# Editing a minibinder against a DUF1232 domain-containing protein

The target is a DUF1232 domain-containing protein from Eubacteriales.

Target sequence: MNGNYANCYSETSFWDKIRQEGKMAGETLCQKAFVLYYILERENLPESVKGEITEALGYFISPDDVIPDFVPAVGYTDDMDKIMEALKNVAEYVDEEVNQKASEMMHKVFPT

Starting binder: SLFPSPRSMFALRMLRVGYYLIRGMYKKGYLSDEQARRSMIAVIHRVLRRMRDYLSRRERREAERVLERVRRAGSIEEALRIYRDFLRRQ

This is the structural model for those sequences.
């Protein structure tokens, strides 16, 4: 019985888990990207803050082949790291309005 | 698209996120015309490479055609329309 436990593991179940984890990470990444984006709508933003945000979003929407091939959906980890580092550095510019706008955009892109 | 698979829907949603970010940053003046065009190409190409198995063969071929049209568009406004219209057809 125990020797066949691995044989009971469904390949379909394995791929379903991969899809679900990638979807959640991708949606979280997108939400945080929109938070950064809506900070850019603020007036009197320091040039350094604008630079950090545009660099992080630029990595997410990268224009060239510097980004290595990754397994689909699972390969967004580096984008998350860049987005989260930028959020840490510009955290004082996150407020309720920015979060509200990001949430509204997420509902537009990911309707449920 | 009438009833895309859950995997195809996720890939298409990622393309929509890219569209809104690029359009928004371009209109705010954070991207030049060249940067915006290159970004659209990069987002579509990245989905085609990273999420190849999420898309049907037909969807992949359509995305490849859209990519070529974005490259060849005479203006960034035309490129944005091509991308948007592709998303609306899905």
């Amino acid at each position: 019985m125990n020797g066949n436990y691995a044989n009971c593991y469904s390949e379909t179940s394995f791929w379903d888990k991969i899809r679900q984890e990638g979807k959640m990470a991708g949606e979280t990444l997108c939400q945080k990207a929109f938070v950064l984006y809506y900070i850019l709508e603020r007036e009197n933003l320091p040039e350094s803050v604008k630079g950090e945000i545009t660099e992080a979003l630029g990595y997410f929407i990268s224009p060239d082949d510097v980004i290595p091939d990754f397994v689909p959906a699972v390969g967004y980890t580096d984008d998350m790291d860049k987005i989260m580092e930028a959020l840490k550095n510009v955290a004082e510019y996150v407020d309720e309005e920015v979060n509200q706008k990001a949430s509204e955009m997420m509902h537009k892109v990911f309707p449920t | 698209s009438l009833f895309p698979s859950p995997r195809s829907m996720f890939a298409l949603r990622m393309l929509r996120v890219g569209y809104y970010l690029i359009r928004g940053m371009y209109k705010k003046g954070y991207l030049s015309d060249e940067q915006a065009r290159r970004s659209m190409i990069a987002v579509i190409h990245r989905v085609l490479r990273r999420m190849r198995d999420y898309l049907s063969r037909r969807e992949r071929r359509e995305a490849e055609r859209v990519l070529e049209r974005v490259r060849r568009a005479g203006s960034i406004e035309e490129a944005l329309r091509i991308y948007r219209d592709f998303l609306r057809r899905q």

All structures and binding changes here are computed predictions, not measurements.

## Tyrosine in place of Arg50

The binder's Arg50, in helix 2, rests against target Phe70. With tyrosine there, the mutant is predicted to bind about as well as before. The ring keeps Phe70 and adds target Pro72, but binder Arg46 loses its salt bridge to target Asp79, perhaps cancelling the gain. The starting binder remains the parent sequence.

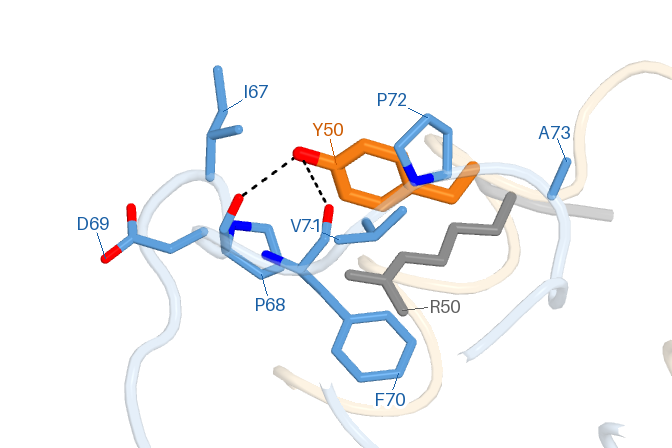
Tyrosine in place of Arg50 near target Phe70 and Pro72, with the old side chain gray, the new one orange and target residues blue. The close-ups each come from a single predicted structure, whose polar contacts are dashed; the text goes by what most predictions agree on, which may be fewer bonds.

## Glutamate in place of Arg16

Arg16, in the binder's helix 1, only grazes target Val109. As a result of the edit, predicted affinity increases, and this mutant becomes the parent sequence.

Glu16 settles against Val109. Binder Arg13 gains a hydrogen bond to that valine's backbone and a contact with target Pro111, while binder Tyr20 hydrogen-bonds to target Lys108. A negative charge may ease repulsion along this arginine-rich helix and help position its neighbors.

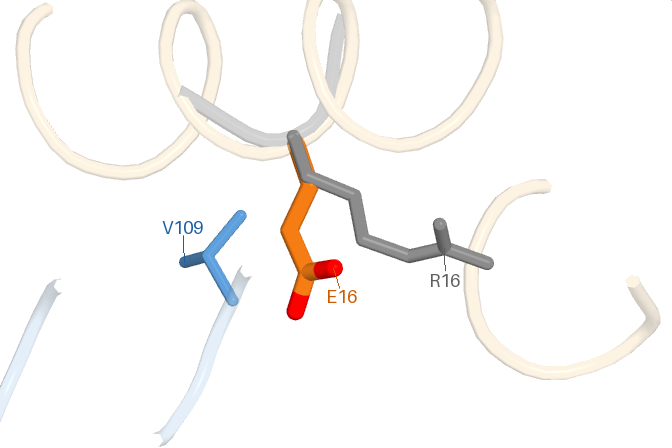
Glutamate in place of Arg16, beside target Val109.

## Aspartate in place of Glu16, phenylalanine in place of Met25

In helix 1, Glu16 touches target Val109, and Met25 lies against target Tyr37, Thr54 and Leu57. With both edits on the binder, predicted binding is far down on the parent sequence. The mutant cannot be placed reliably, so contacts offer no explanation. Aspartate's shorter reach or phenylalanine's rigid bulk could be responsible.

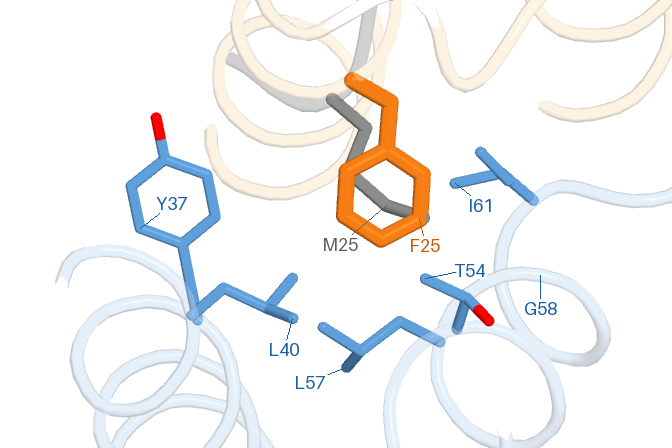
Phenylalanine in place of Met25, near target Tyr37, Thr54 and Leu57.

## Proline in place of Phe10, isoleucine in place of Leu21

Also in helix 1, Phe10 meets target Lys23 and Phe110, while Leu21 nestles against target Phe34, Tyr37 and Phe60. When both edits enter the parent sequence, modelled binding is greatly weakened.

Pro10 makes no lasting contact, Ile21 touches target Phe34 and Ile61, and binder Tyr20 loses its hydrogen bond. Proline may disturb the helix, and isoleucine may fit the aromatic patch poorly, but their effects cannot be separated.

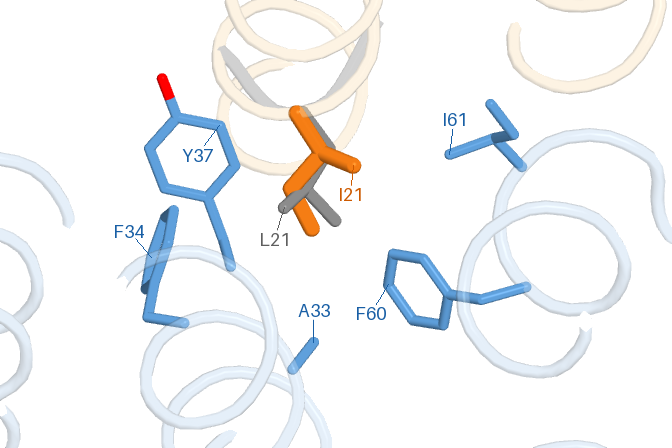
Isoleucine in place of Leu21, near target Phe34, Tyr37, Phe60 and Ile61.

## Aspartate in place of Lys28

Lys28, in helix 1, leans on target Tyr37 and forms a salt bridge with target Glu41. Predicted engagement of the target wanes sharply with aspartate. No dependable bound structure emerges, but a short acidic side chain would probably replace attraction to Glu41 with repulsion.

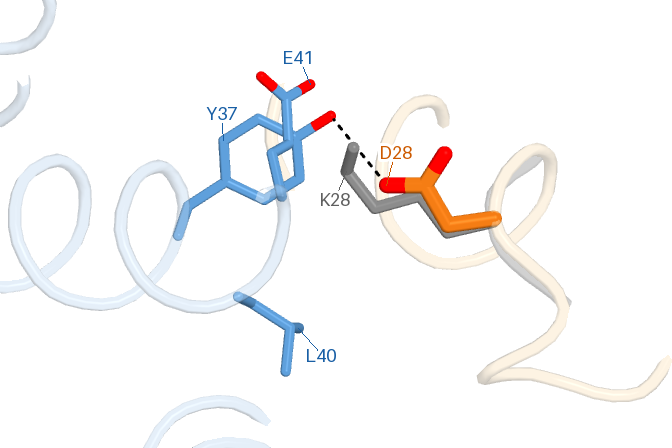
Aspartate in place of Lys28, near target Tyr37, Leu40 and Glu41.

## Isoleucine in place of Arg38, valine in place of Ser39

In helix 2, Arg38 contacts target Pro63, and Ser39 touches target Ile61 and hydrogen-bonds to its backbone. This mutant is predicted to bind far worse, and its position on the target is uncertain. Valine cannot make serine's side-chain hydrogen bond, a plausible cost, though either edit could contribute.

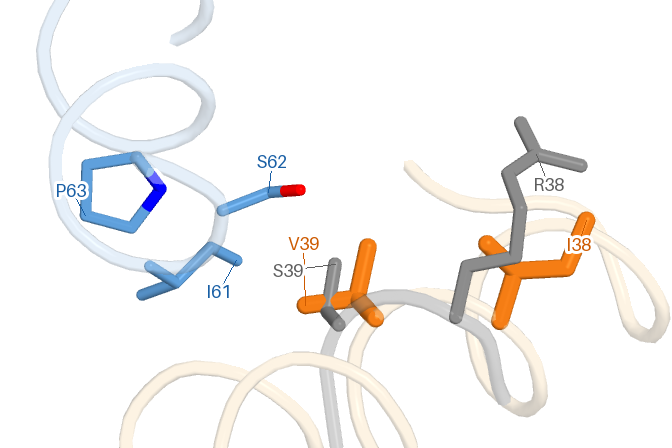
Isoleucine in place of Arg38 and valine in place of Ser39, beside target Ile61, Ser62 and Pro63.

## Tyrosine in place of Phe10, arginine in place of Glu16

Binder Phe10 sits against target Lys23 and Phe110, and binder Glu16 against target Val109. As a result of these edits, computed affinity decreases steeply.

Tyr10 keeps only Lys23, and Arg16 hardly reaches Val109. Binder Tyr20 loses its hydrogen bond to target Lys108, and binder Arg50 its salt bridge to target Asp65. Undoing the helpful glutamate likely explains some of the drop, while tyrosine's share is unknown.

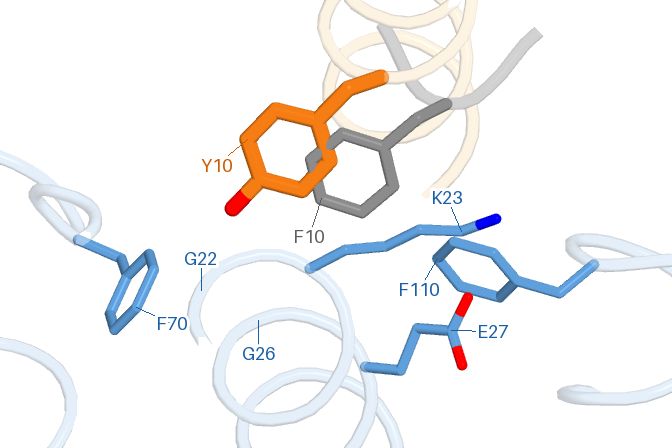
Tyrosine in place of Phe10, near target Lys23 and Phe110.

## Glycine in place of Ala42

Ala42, in helix 2, rests on target Pro63. With glycine on the binder, predicted binding is up, and the edit joins the parent sequence.

Gly42 only brushes target Pro63 and Asp64. Binder Arg38 also leaves Pro63, and binder Arg50 loses its salt bridge to target Asp65. These losses do not explain the gain, although removing a methyl group might give the target loop room.

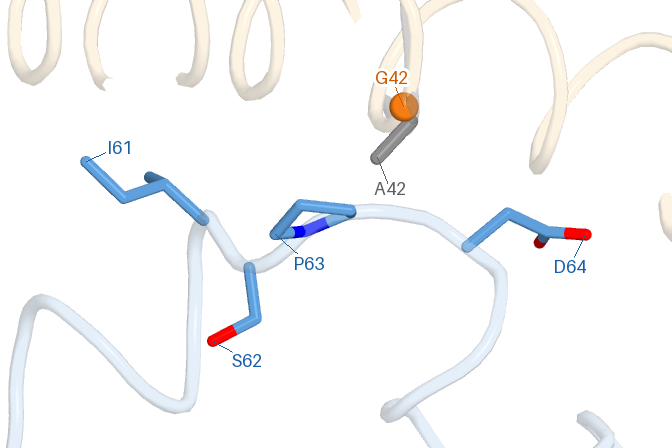
Glycine in place of Ala42, beside target Pro63 and Asp64.

## Lysine in place of Arg50

Binder Arg50 now touches target Ile67 and hydrogen-bonds to its backbone. When lysine is introduced, expected binding is essentially unchanged, and the edit is not kept. Lys50 bonds to the backbone of target Pro68 and contacts target Asp69, apparently an even trade along the same loop.

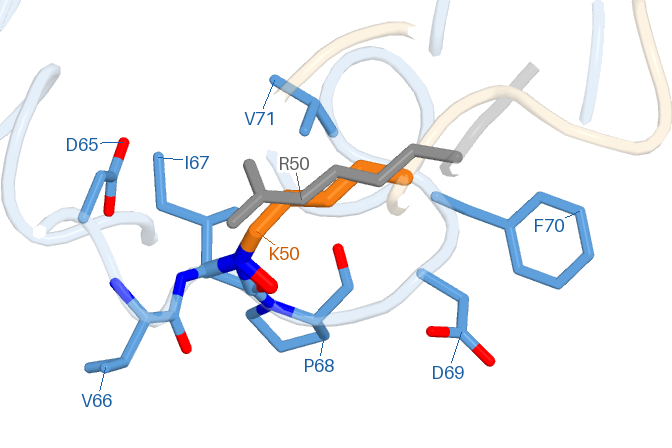
Lysine in place of Arg50, near target Ile67, Pro68 and Asp69.

## Lysine in place of Val43

Val43, in helix 2, makes a nonpolar contact with target Ile61. Modelled engagement persists at about the same level with lysine, so valine stays. Lys43 hydrogen-bonds to the backbone of target Phe60, which may compensate for the lost packing.

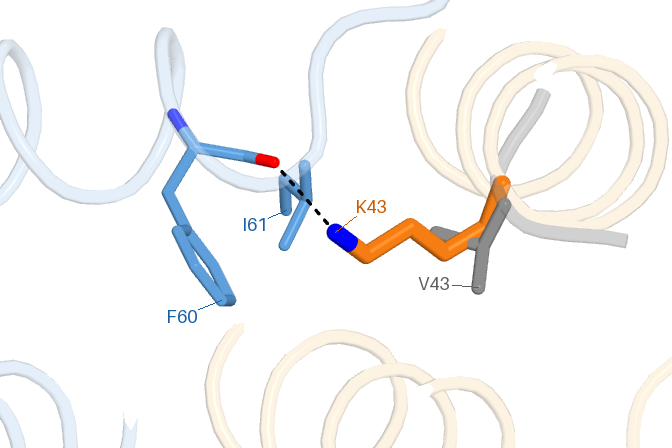
Lysine in place of Val43, beside target Phe60 and Ile61.

## Glutamine in place of Gly18, asparagine in place of Leu31

Gly18, in helix 1, has no consistent partner, while Leu31, in the following loop, touches target Ile61. This mutant is predicted to bind better, and both edits enter the parent sequence.

Gln18 lies against target Phe60 and hydrogen-bonds to its backbone, while Asn31 scarcely reaches Ile61. Binder Met14 gains contact with Phe60, and binder Phe10 shifts from target Lys23 and Phe110 toward Gly26. Glutamine may fill unused space, but neither edit is tested alone.

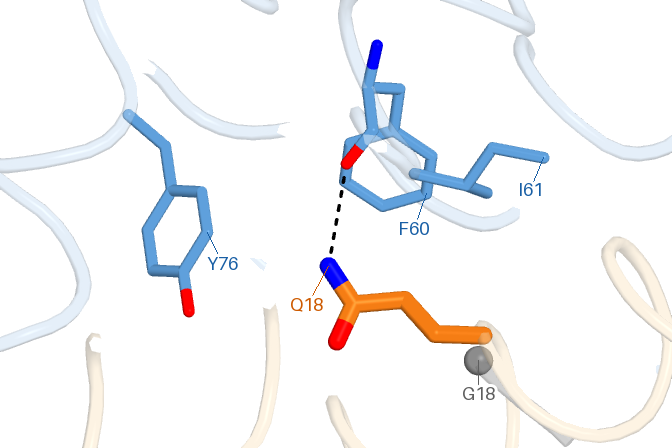
Glutamine in place of Gly18, near target Phe60, Ile61 and Tyr76.

## Isoleucine in place of Met25

Binder Met25 now contacts target Thr54 and Leu57. After the edit, predicted affinity holds, and the parent sequence keeps methionine. Ile25 meets target Tyr37 and Ile61 instead, and binder Phe10 picks up target Val74. One set of nonpolar contacts seems to substitute for another.

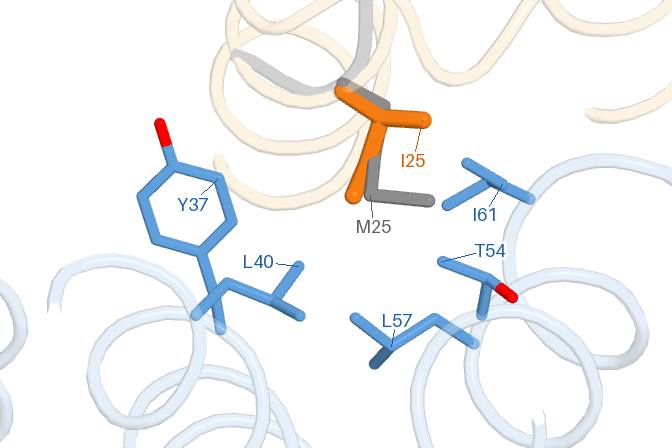
Isoleucine in place of Met25, near target Tyr37, Thr54, Leu57 and Ile61.

## Leucine in place of Phe10, serine in place of Tyr30

Binder Phe10 now sits among target Gly26, Pro72, Ala73 and Tyr76. Tyr30, in the binder's loop, covers target Leu40 and Thr54. With both edits, computed binding is far below that of the parent sequence.

Leu10 touches target Lys23 instead, and Ser30 only skims the tyrosine's former partners. Losing either ring could leave a gap, and a new contact between binder Met14 and target Gly26 seems too little to compensate.

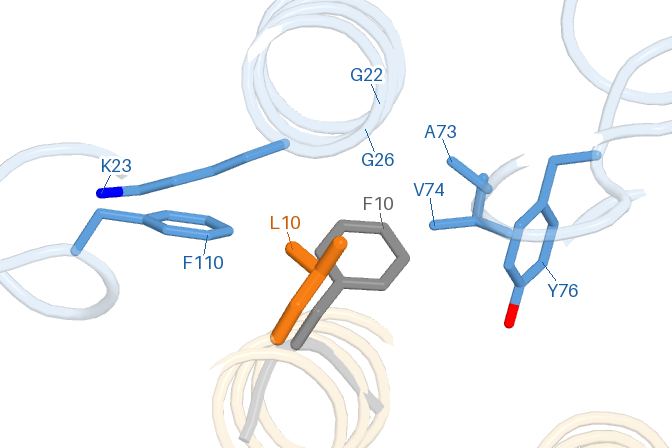
Leucine in place of Phe10, near target Lys23, Gly26, Ala73 and Tyr76.

## Tryptophan in place of both Lys28 and Arg50

Binder Lys28 lies along target Tyr37 and Leu40 and pairs with Glu41, while binder Arg50 hydrogen-bonds to the backbone of target Gly75. When both tryptophans are introduced, predicted binding is essentially unchanged, and neither is kept.

Trp28 touches the same residues without a salt bridge, and Trp50 meets target Pro72 and Tyr76. Binder Arg46 takes over the Gly75 bond, while binder Val17 and Tyr20 lose contact with target Val109 and Lys108, respectively. Broad packing may replace charge pairing at position 28, as aspartate could not, though Trp50 might mask a cost.

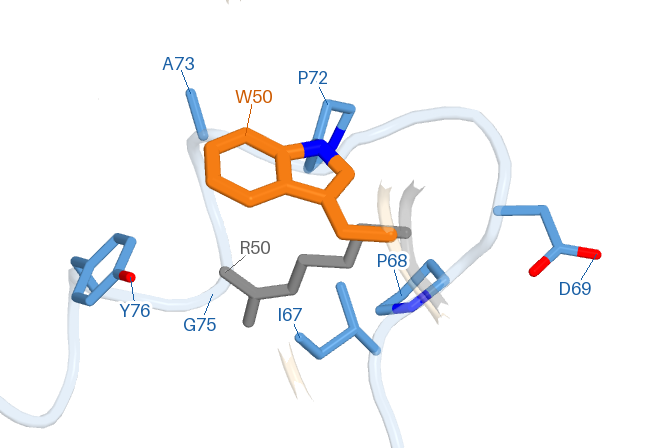
Tryptophan in place of Arg50, near target Pro72, Gly75 and Tyr76.

## Leucine in place of Ser39

Binder Ser39 hydrogen-bonds to target Ser62 and the backbone of target Ile61. Modelled engagement falls sharply with leucine.

Leu39 touches target Ile61 and Pro63 but makes neither bond. Binder Gln18 also loses its hold on target Phe60, and binder Ile22 parts from Ile61. Along with the earlier valine-containing mutant, this suggests a tight spot suited to a small polar side chain.

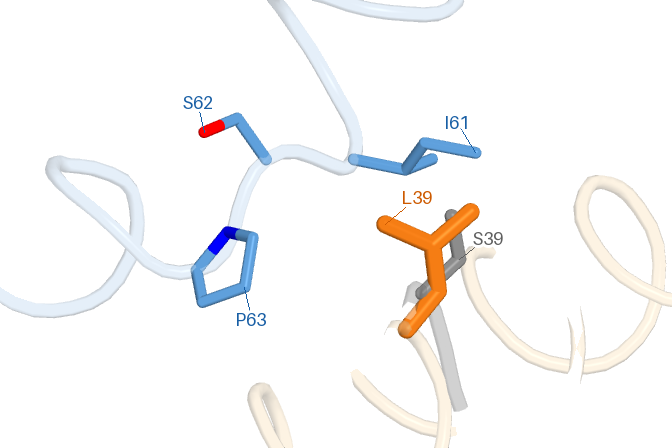
Leucine in place of Ser39, beside target Ile61, Ser62 and Pro63.

## Leucine in place of Arg13, lysine in place of Arg50

Arg13, in helix 1, touches target Val109 and Phe110 and hydrogen-bonds to the Val109 backbone. Binder Arg50 bonds to the backbone of target Gly75. As a result of these edits, predicted affinity decreases greatly.

Leu13 retains only Phe110, and Lys50 moves to target Ile67 and Asp69. Losing Arg13's hydrogen bond is a plausible cause, since lysine at 50 was tolerated earlier. That was in a different parent sequence, however, so the blame remains uncertain.

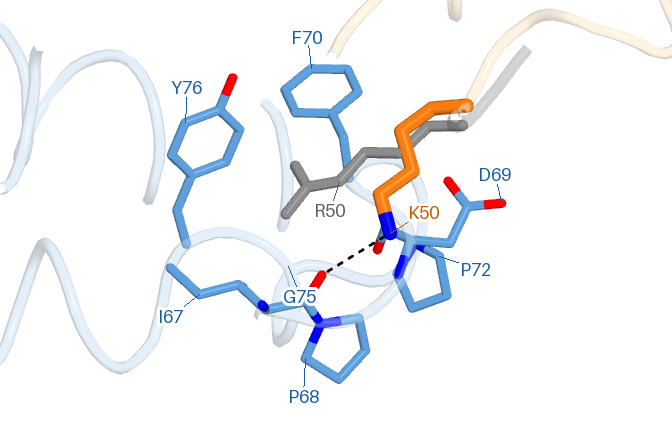
Lysine in place of Arg50, near target Ile67, Asp69 and Gly75.

## What this target wants from a binder

The best design carries glutamate in place of Arg16, glutamine in place of Gly18, asparagine in place of Leu31 and glycine in place of Ala42. It is predicted to bind far better than the starting binder, with a confidently modelled interface.

Final binder: SLFPSPRSMFALRMLEVQYYLIRGMYKKGYNSDEQARRSMIGVIHRVLRRMRDYLSRRERREAERVLERVRRAGSIEEALRIYRDFLRRQ

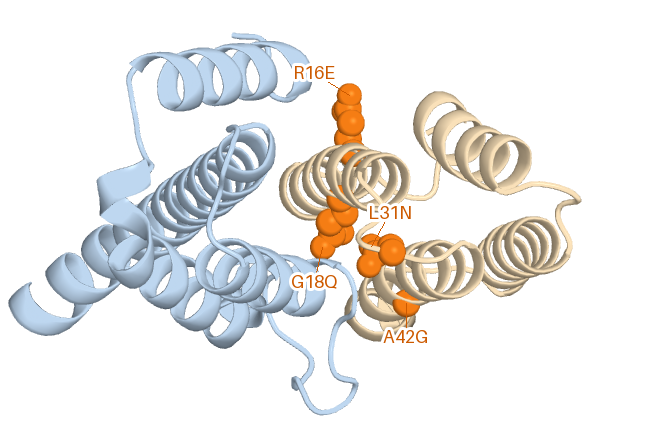
The final complex, with the target pale blue, the binder pale orange and side chains that differ from the start as orange spheres.

The predictions favor a nonpolar face on the binder's helix 1. Met14, Val17, Leu21 and Ile22 together cover target Cys30, Phe34, Phe60 and Ile61, flanked by the binder's aromatic Phe10, Tyr20 and Tyr30. Support for these positions comes from contacts and paired edits only. Binder position 25 accepts methionine or isoleucine.

Around that face, the predictions favor hydrogen bonds to the target's backbone from binder Arg13, Gln18 and especially the small Ser39. They also prefer glutamate to arginine at 16, and glycine to alanine at 42. Position 28 appears to suit a side chain long enough to reach target Tyr37 and Glu41. Position 43 tolerates lysine, and position 50 accepts basic or aromatic residues.

The clearest things to avoid are aspartate at 28 and leucine at 39, each of which sharply lowers predicted binding alone. Paired edits also suggest caution about proline in helix 1, smaller side chains at 10 and 30, and removing Arg13.